# An antibody Fv against a Galdieria rhodanese domain

A surface that mixes arginines and glutamates with methionines and small polar groups asks two things of a binder: to cover greasy side chains, and to repay each charge for the water it loses. Such is the site on this target, a rhodanese domain-containing protein from Galdieria, possibly represented by just one domain.

Target sequence: MSVEVVPPKEAQKRVQKEGWKFLDVRTTEEYNQGHPSGSRCIPYMIKEGGEMKPNSSFLSEVRKVFQPSDKILISCQSGRRSSMAAKALKEAGYSQVADVDGGFSKWCSEQLDIEK

Starting Fv: VH: QVQLVQSGGEVKKPGASVKVSCKASGYINPYSEISWVRQAPGQGLEWMGWIIIHFGITNYEQKFQGRVTMTTDTSTGTAYMELRSLTSDDTAVYYCARLRDWDTRFSVDDNKDVWGQGTTVTVSS VL: DIQLTQSPDSLAVSLGERATINCKSSQSSPYSDILYGELAWYQQKPGQPPKLLIYWASNRYSGVPDRFSGSGSGTDFTLTISSLQAEDVAVYYCQQHLYSTITFGGGTKVDIK

Backbone model:
Amino acid sequence: MSVEVVPPKEAQKRVQKEGWKFLDVRTTEEYNQGHPSGSRCIPYMIKEGGEMKPNSSFLSEVRKVFQPSDKILISCQSGRRSSMAAKALKEAGYSQVADVDGGFSKWCSEQLDIEK
Amino acid sequence: QVQLVQSGGEVKKPGASVKVSCKASGYINPYSEISWVRQAPGQGLEWMGWIIIHFGITNYEQKFQGRVTMTTDTSTGTAYMELRSLTSDDTAVYYCARLRDWDTRFSVDDNKDVWGQGTTVTVSS
Amino acid sequence: DIQLTQSPDSLAVSLGERATINCKSSQSSPYSDILYGELAWYQQKPGQPPKLLIYWASNRYSGVPDRFSGSGSGTDFTLTISSLQAEDVAVYYCQQHLYSTITFGGGTKVDIK
Repeated sequence: MSVEVVPPKEAQKRVQKEGWKFLDVRTTEEYNQGHPSGSRCIPYMIKEGGEMKPNSSFLSEVRKVFQPSDKILISCQSGRRSSMAAKALKEAGYSQVADVDGGFSKWCSEQLDIEK
Repeated sequence: QVQLVQSGGEVKKPGASVKVSCKASGYINPYSEISWVRQAPGQGLEWMGWIIIHFGITNYEQKFQGRVTMTTDTSTGTAYMELRSLTSDDTAVYYCARLRDWDTRFSVDDNKDVWGQGTTVTVSS
Repeated sequence: DIQLTQSPDSLAVSLGERATINCKSSQSSPYSDILYGELAWYQQKPGQPPKLLIYWASNRYSGVPDRFSGSGSGTDFTLTISSLQAEDVAVYYCQQHLYSTITFGGGTKVDIK
């Protein structure tokens, strides 16, 4: 099953008006430099042994914050990490998951709301 | 030290398909992607798309949507690019590449920029 | 989508003189201090795959001679070879990662005058 991919403007609308929750899967360092308004950070990839690897705690951390019935938008910097994370969430029983096209880079280029 | 080794050159007729392989000769992070880039004779470089090795998630350049299929075989460390409905305009050298990490700015790992040797595909009647 | 326009298409420069190559992106990265410039420069010699010279607009890749430097931000980027050597005869490409896509410039051929 493919994961729905949505433009940043539609993603912001879903968060603001349609009860969608927003998950930023970038590193905490990236998130702290600036992130989409209303997003929470749970890194999908972490640096381990000099290279980036999937965070083994990703799903357990998601489960602490998000219920399987939640509507969740997922974003990363450009789309790579979020595509992997969205697939992982769908496989773990999160049925209403959408990936933000172009990630935070495109979010910023469209001048949408950010926080620090 | 990793190298990307590609399959040999091919001659094809218009309307045929070609499938080029790209095998890593050492460790490559399976959560990274392989890009495919082609170059027609005397022309510039043209990005075709990428595939995330472990997940098989693809992103194709719009020009190639519907004609290209990228796949991976993680058991052999091999990526494949298939281009269908060939025309003479598809005559080119086809490269696979593991480009330096472009996705993150704060999670720098020791990713190297690695290119295959290229595969010449000639489409002629 | 993003287009990269390189200028000039070709350039002839005397040994030891400065060569300057420009690259213009059709779309900038607004928040460059947050997003980093995702612009790279490649060198390609006949019969060889491209070789990375510069990443993030101005960072020299490992093993690249000091005579190569990159600069620029927003939409306008420059590759400079401060003292052209014979081995620098090649075609040079700018490349940009923006969002999930990758775009190459059209190339600039550099020759000895």

Every structure and binding effect here is computed, and none is measured. Numbering is sequential along each chain. Binder residues are marked VH or VL, and unmarked residues are the target's. Each round mutates the working design, the best so far.

## Round 1: VL H97Y

VL His97, in CDR-L3, has no steady target contact. In predicted binding, H97Y improves on the working design, and it is kept. The tyrosine makes no steady contact either, but VH Asp103 gains a hydrogen bond to the Ser78 backbone, suggesting an indirect effect on the loops.

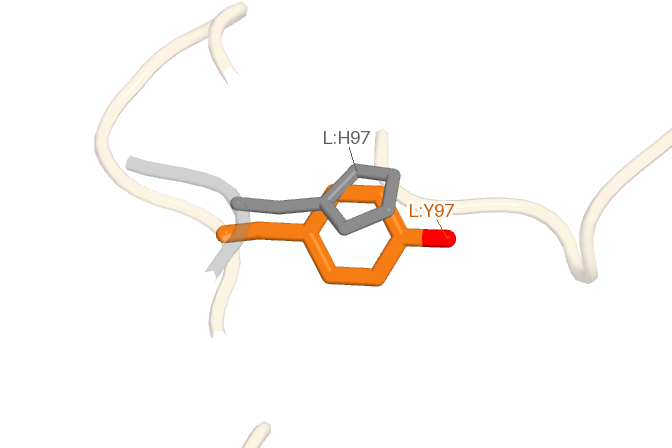
VL H97Y, with no target residue close enough to draw; close-ups show old side chains gray, new ones orange and target residues blue. Only one of the repeated predictions is pictured each time, with dashes for its possible hydrogen bonds; the description keeps to bonds found in a majority of the models.

## Round 2: VH Y27R + VL Y99N

VH Tyr27 lies against Glu51 and hydrogen-bonds to it; VL Tyr99 covers Gly102, Ser105, Lys106 and Ser109. With both mutations applied, predicted binding is sharply reduced. No reliable complex emerges, and neither substitution can be blamed individually.

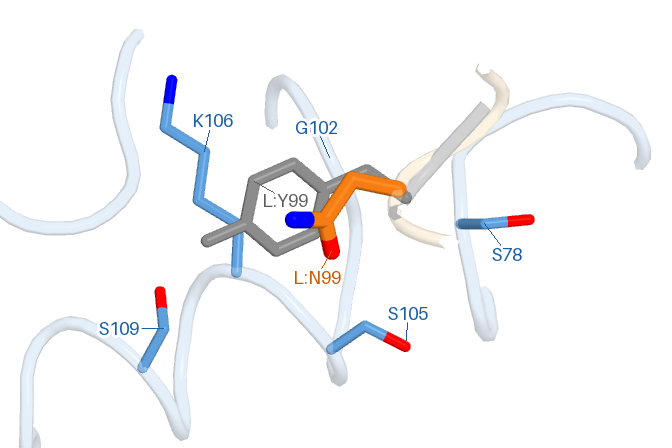
VL Y99N overlaid on the earlier pose, near Ser105, Lys106 and Ser109.

## Round 3: VH Y31G

VH Tyr31, in CDR-H1, rests on Pro54 while its backbone hydrogen-bonds to Arg80. With Y31G, modelled binding weakens greatly and the pose becomes uncertain. Glycine probably costs both the ring's packing and the stiffness that positions that backbone.

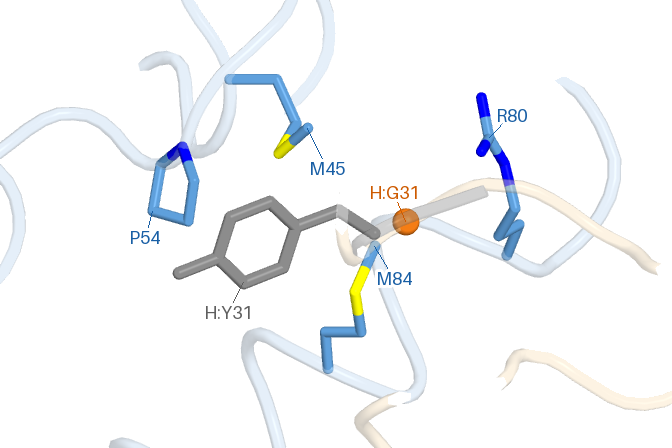
VH Y31G overlaid on the earlier pose, near Met45, Pro54, Arg80 and Met84.

## Round 4: VH S32W + VH F106I

VH Ser32 grazes Arg80, and VH Phe106, in CDR-H3, leans on helical Glu29, Glu30 and Gln33. For this pair, the model expects binding to hold, and the working design stays. The tryptophan reaches Met52 and Arg80, while the isoleucine trades Gln33 for Lys47 and Met52. VH Asp103 loses a hydrogen bond to Ser78, perhaps offsetting the added packing.

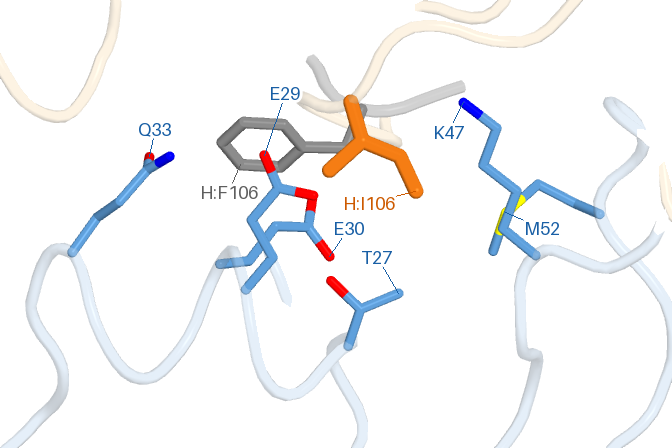
VH F106I among Glu29, Glu30, Gln33, Lys47 and Met52.

## Round 5: VH S32W + VH E33Y

Beside the lightly engaged VH Ser32, VH Glu33 forms a salt bridge with Arg80. Predicted binding by this variant trails the working design badly, with no dependable placement. Since S32W was tolerated in round 4, suspicion falls on replacing the carboxylate, or on crowding by two adjacent rings.

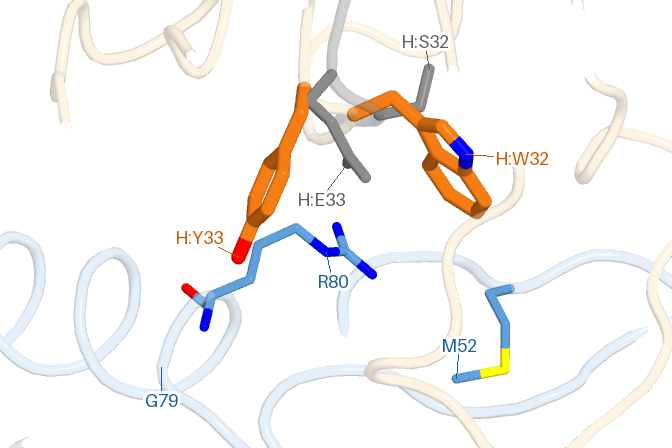
VH S32W + VH E33Y near Met52, Gly79 and Arg80.

## Round 6: VH D103I

VH Asp103, in CDR-H3, hydrogen-bonds to Ser78, nestles against Arg80 and pairs its charge with Arg81. In predicted binding, D103I is a large step backward, and the model cannot place the Fv with confidence. A hydrocarbon side chain presumably leaves these polar groups without a partner.

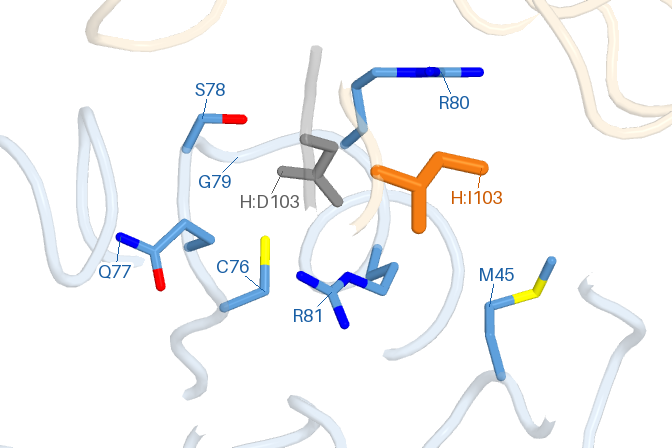
VH D103I beside Ser78, Arg80 and Arg81.

## Round 7: VH F55W + VH D103Y

VH Phe55, in CDR-H2, lies on helical Met84 and Lys87, and VH Asp103 engages Ser78, Arg80 and Arg81. With these mutations applied, computed binding is greatly reduced and no clear pose remains. Losing the aspartate could alone explain this, so the tryptophan cannot be judged.

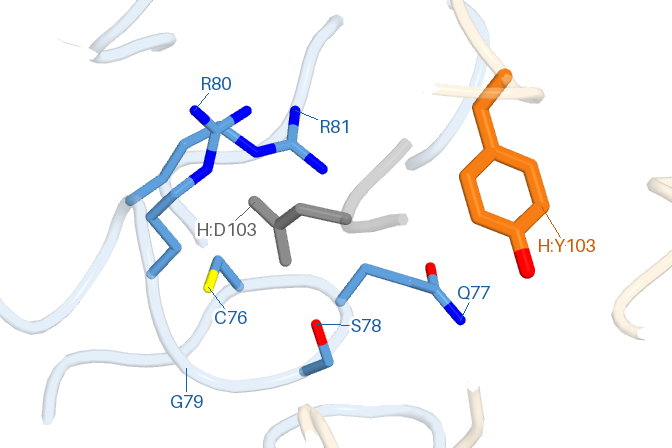
VH D103Y overlaid on the earlier pose, beside Ser78, Arg80 and Arg81.

## Round 8: VH D101N + VL S100R

VH Asp101 makes a salt bridge with Arg80, while VL Ser100 only brushes Ser78. With this pair, predicted binding improves, and both mutations are carried forward. The asparagine has no steady contact here, but the arginine lies against Gly79 and forms a salt bridge with Asp99. Arg80 still has VH Glu33, so a spare ion pair may have been traded for a more useful one, though the two effects are not separated.

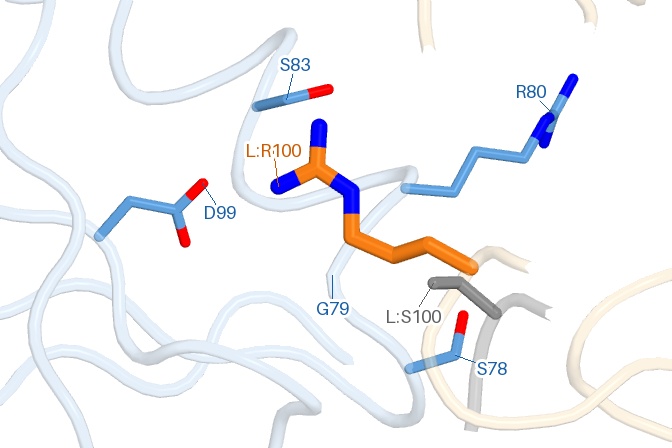
VL S100R near Gly79, Arg80 and Asp99.

## Round 9: VH Y31E + VL S29A

VH Tyr31 covers Pro54, whereas VL Ser29 has no lasting contact. The model expects binding to fall steeply and finds no convincing arrangement. Putting a charge in place of a ring on a nonpolar patch is the likelier cause.

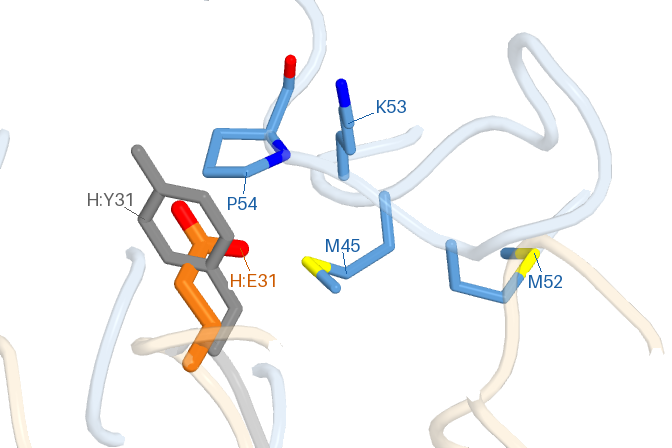
VH Y31E overlaid on the earlier pose, near Met45, Met52 and Pro54.

## Round 10: VH Y31F + VL L98F

VH Tyr31 again starts on Pro54, and VL Leu98 just reaches Ser105. Predicted binding lags far behind the working design, and the pose is unresolved. Because the VH ring survives, added bulk in CDR-L3 may be responsible, although the contacts cannot show this.

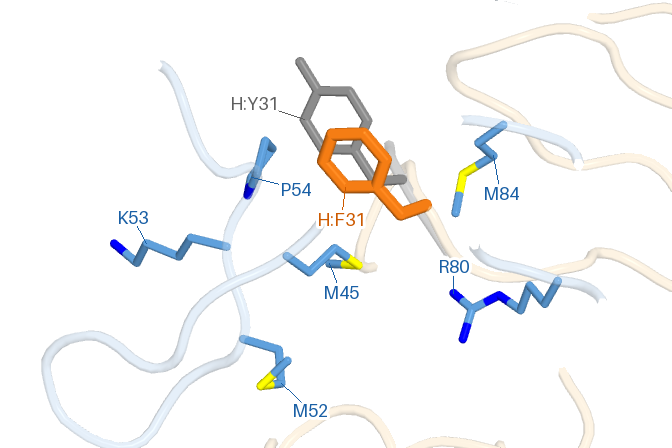
VH Y31F near Met45, Pro54, Arg80 and Met84.

## Round 11: VH N29K + VH W102F

VH Asn29 hydrogen-bonds to Glu51 and the Met52 backbone, on a target strand; VH Trp102 now has no steady contact. In modelled binding, this pair is a step backward. The lysine forms a salt bridge with Glu51, but the asparagine's hydrogen bonds vanish, as does the hold of VH Tyr27 on Glu51. The phenylalanine makes no steady contact. One ion pair may not repay several lost interactions.

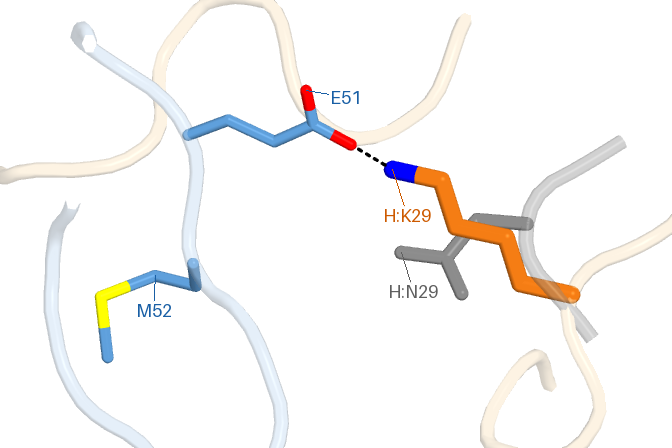
VH N29K beside Glu51 and Met52.

## Round 12: VH Y31Q + VL I34L

VH Tyr31 sits on Pro54, and VL Ile34 skims Gln33. With both mutations applied, predicted binding is much reduced, and no trustworthy complex forms. The result is consistent with a need for a ring at VH position 31, though the leucine may contribute.

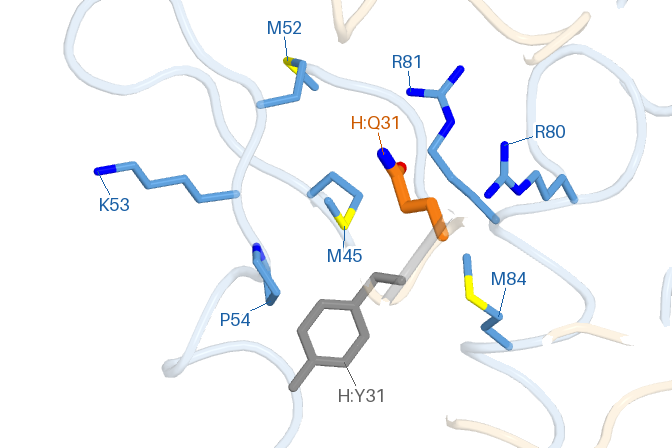
VH Y31Q near Met45, Pro54, Arg80 and Met84.

## Round 13: VH S32I + VL R100Y

VH Ser32 lightly touches Arg80, while VL Arg100 meets Gly79 and Asp99. With these mutations, computed binding weakens drastically and the placement is doubtful. Tyrosine cannot make the salt bridge, but a branched isoleucine might also disturb CDR-H1.

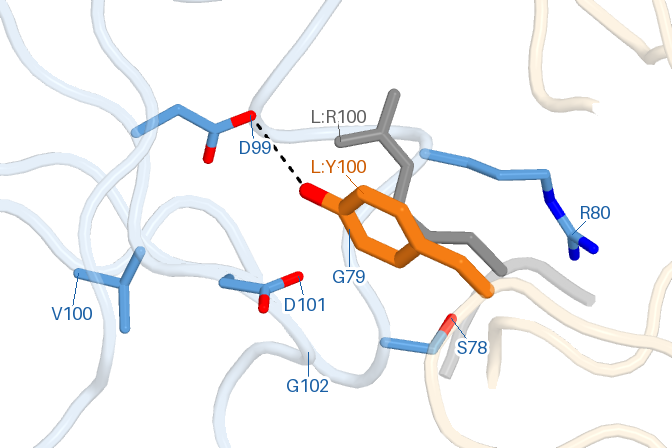
VL R100Y near Gly79, Asp99 and Asp101.

## Round 14: VL P30F + VL Y99G

VL Pro30 rests on helical Cys108 and Ser109. VL Tyr99 covers Gly102, Ser105 and Lys106 and hydrogen-bonds to Ser109. The model expects binding to rise, and both mutations join the working design. The phenylalanine has no steady contact, while the glycine backbone hydrogen-bonds to Ser105. VH Ile52 returns to Arg80, and VH Asp103 gains a backbone hydrogen bond to Arg81. Together the mutations may let the Fv reseat itself.

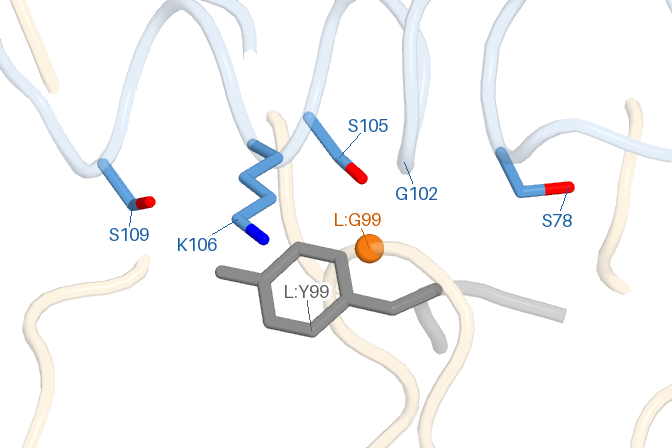
VL Y99G near Gly102, Ser105, Lys106 and Ser109.

## Round 15: VH Y31F + VH E33D

VH Tyr31 now spans Met45, Pro54 and Met84, and VH Glu33 pairs with Arg80. Predicted binding resembles that of the working design, which is retained. Phenylalanine loses the methionines but keeps Pro54 and the backbone bond to Arg80, and aspartate preserves the salt bridge. Ring and charge seem to matter more here than hydroxyl or chain length.

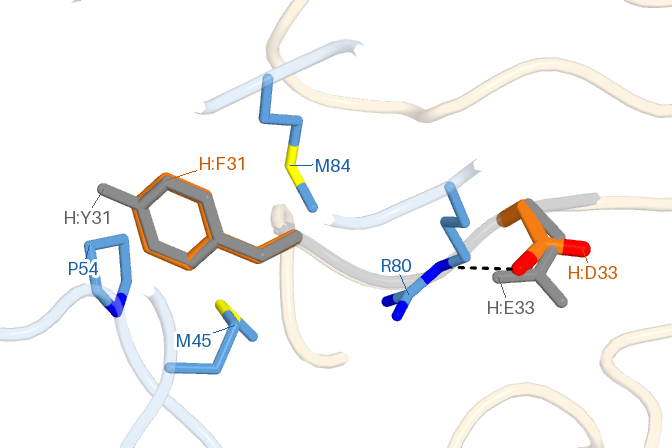
VH Y31F + VH E33D near Met45, Pro54, Arg80 and Met84.

## Round 16: VH T104D + VL S32T

VH Thr104 grazes Glu30 and Arg81, and VL Ser32 grazes Ile114 and Lys116. In predicted binding, the pair is neither a gain nor a loss, and it is not adopted. Both new residues remain peripheral, and a new salt bridge from VL Asp33 to Lys116 brings no evident net benefit.

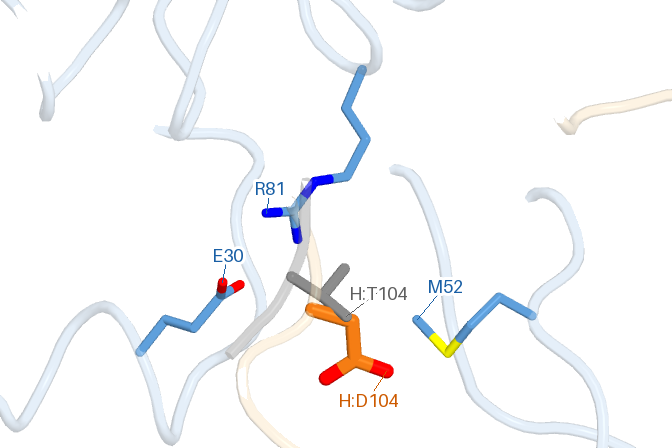
VH T104D near Glu30, Met52 and Arg81.

## Round 17: VH P30E + VL D33T

Neither VH Pro30 nor VL Asp33 contacts the target steadily. With both replaced, modelled binding is reduced. The glutamate finds no partner and the threonine scarcely reaches Lys116, so contacts do not explain the loss; CDR-H1 may miss its rigid proline.

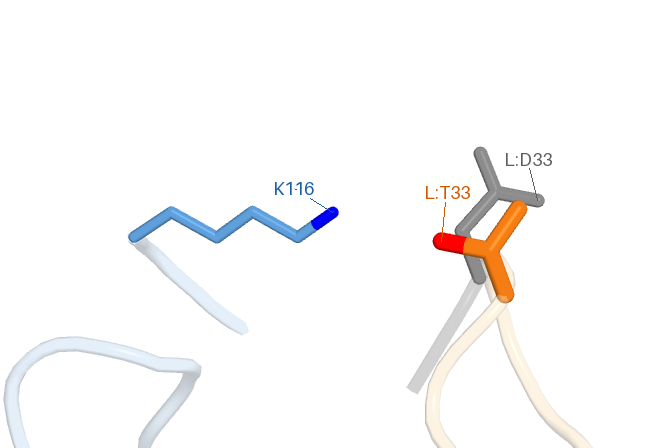
VL D33T near Lys116.

## The final design and what the site asks for

The best design is that of round 14, carrying VH D101N and VL H97Y + P30F + Y99G + S100R. Its predicted binding is far better than at the start, with moderate confidence in the interface. In this complex VH Asn101 hydrogen-bonds to Arg80, and VL Arg100 pairs with target Asp101 instead of Asp99.

Final Fv: VH: QVQLVQSGGEVKKPGASVKVSCKASGYINPYSEISWVRQAPGQGLEWMGWIIIHFGITNYEQKFQGRVTMTTDTSTGTAYMELRSLTSDDTAVYYCARLRNWDTRFSVDDNKDVWGQGTTVTVSS VL: DIQLTQSPDSLAVSLGERATINCKSSQSSFYSDILYGELAWYQQKPGQPPKLLIYWASNRYSGVPDRFSGSGSGTDFTLTISSLQAEDVAVYYCQQYLGRTITFGGGTKVDIK

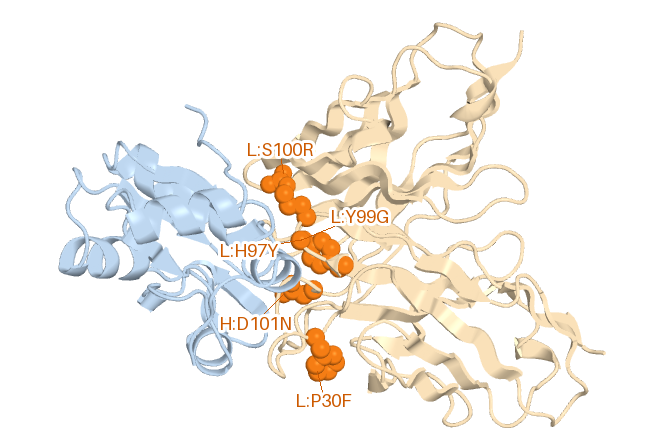
The final complex, target pale blue and binder pale orange, with side chains that differ from the start as orange spheres.

The predictions favor a polar center built around Ser78, Arg80 and Arg81, with aspartate at VH 103 and either acidic residue at VH 33. A further acid at VH 101 appears dispensable. Beside this center they favor an aromatic ring at VH 31 over Pro54, and the design retains nonpolar VH Ile52, Phe55 and Ile57 on Met84, with VH Tyr27 and Asn29 along Glu51 and Met52.

On the VL side they favor tyrosine at 97, arginine at 100 facing the target's aspartates, and glycine at 99 together with phenylalanine at 30, although these last three were never tested alone. They argue against uncharged bulk in place of the central carboxylates, against glycine or an open-chain polar residue at VH 31, and against assuming that an extra salt bridge or more packing must help.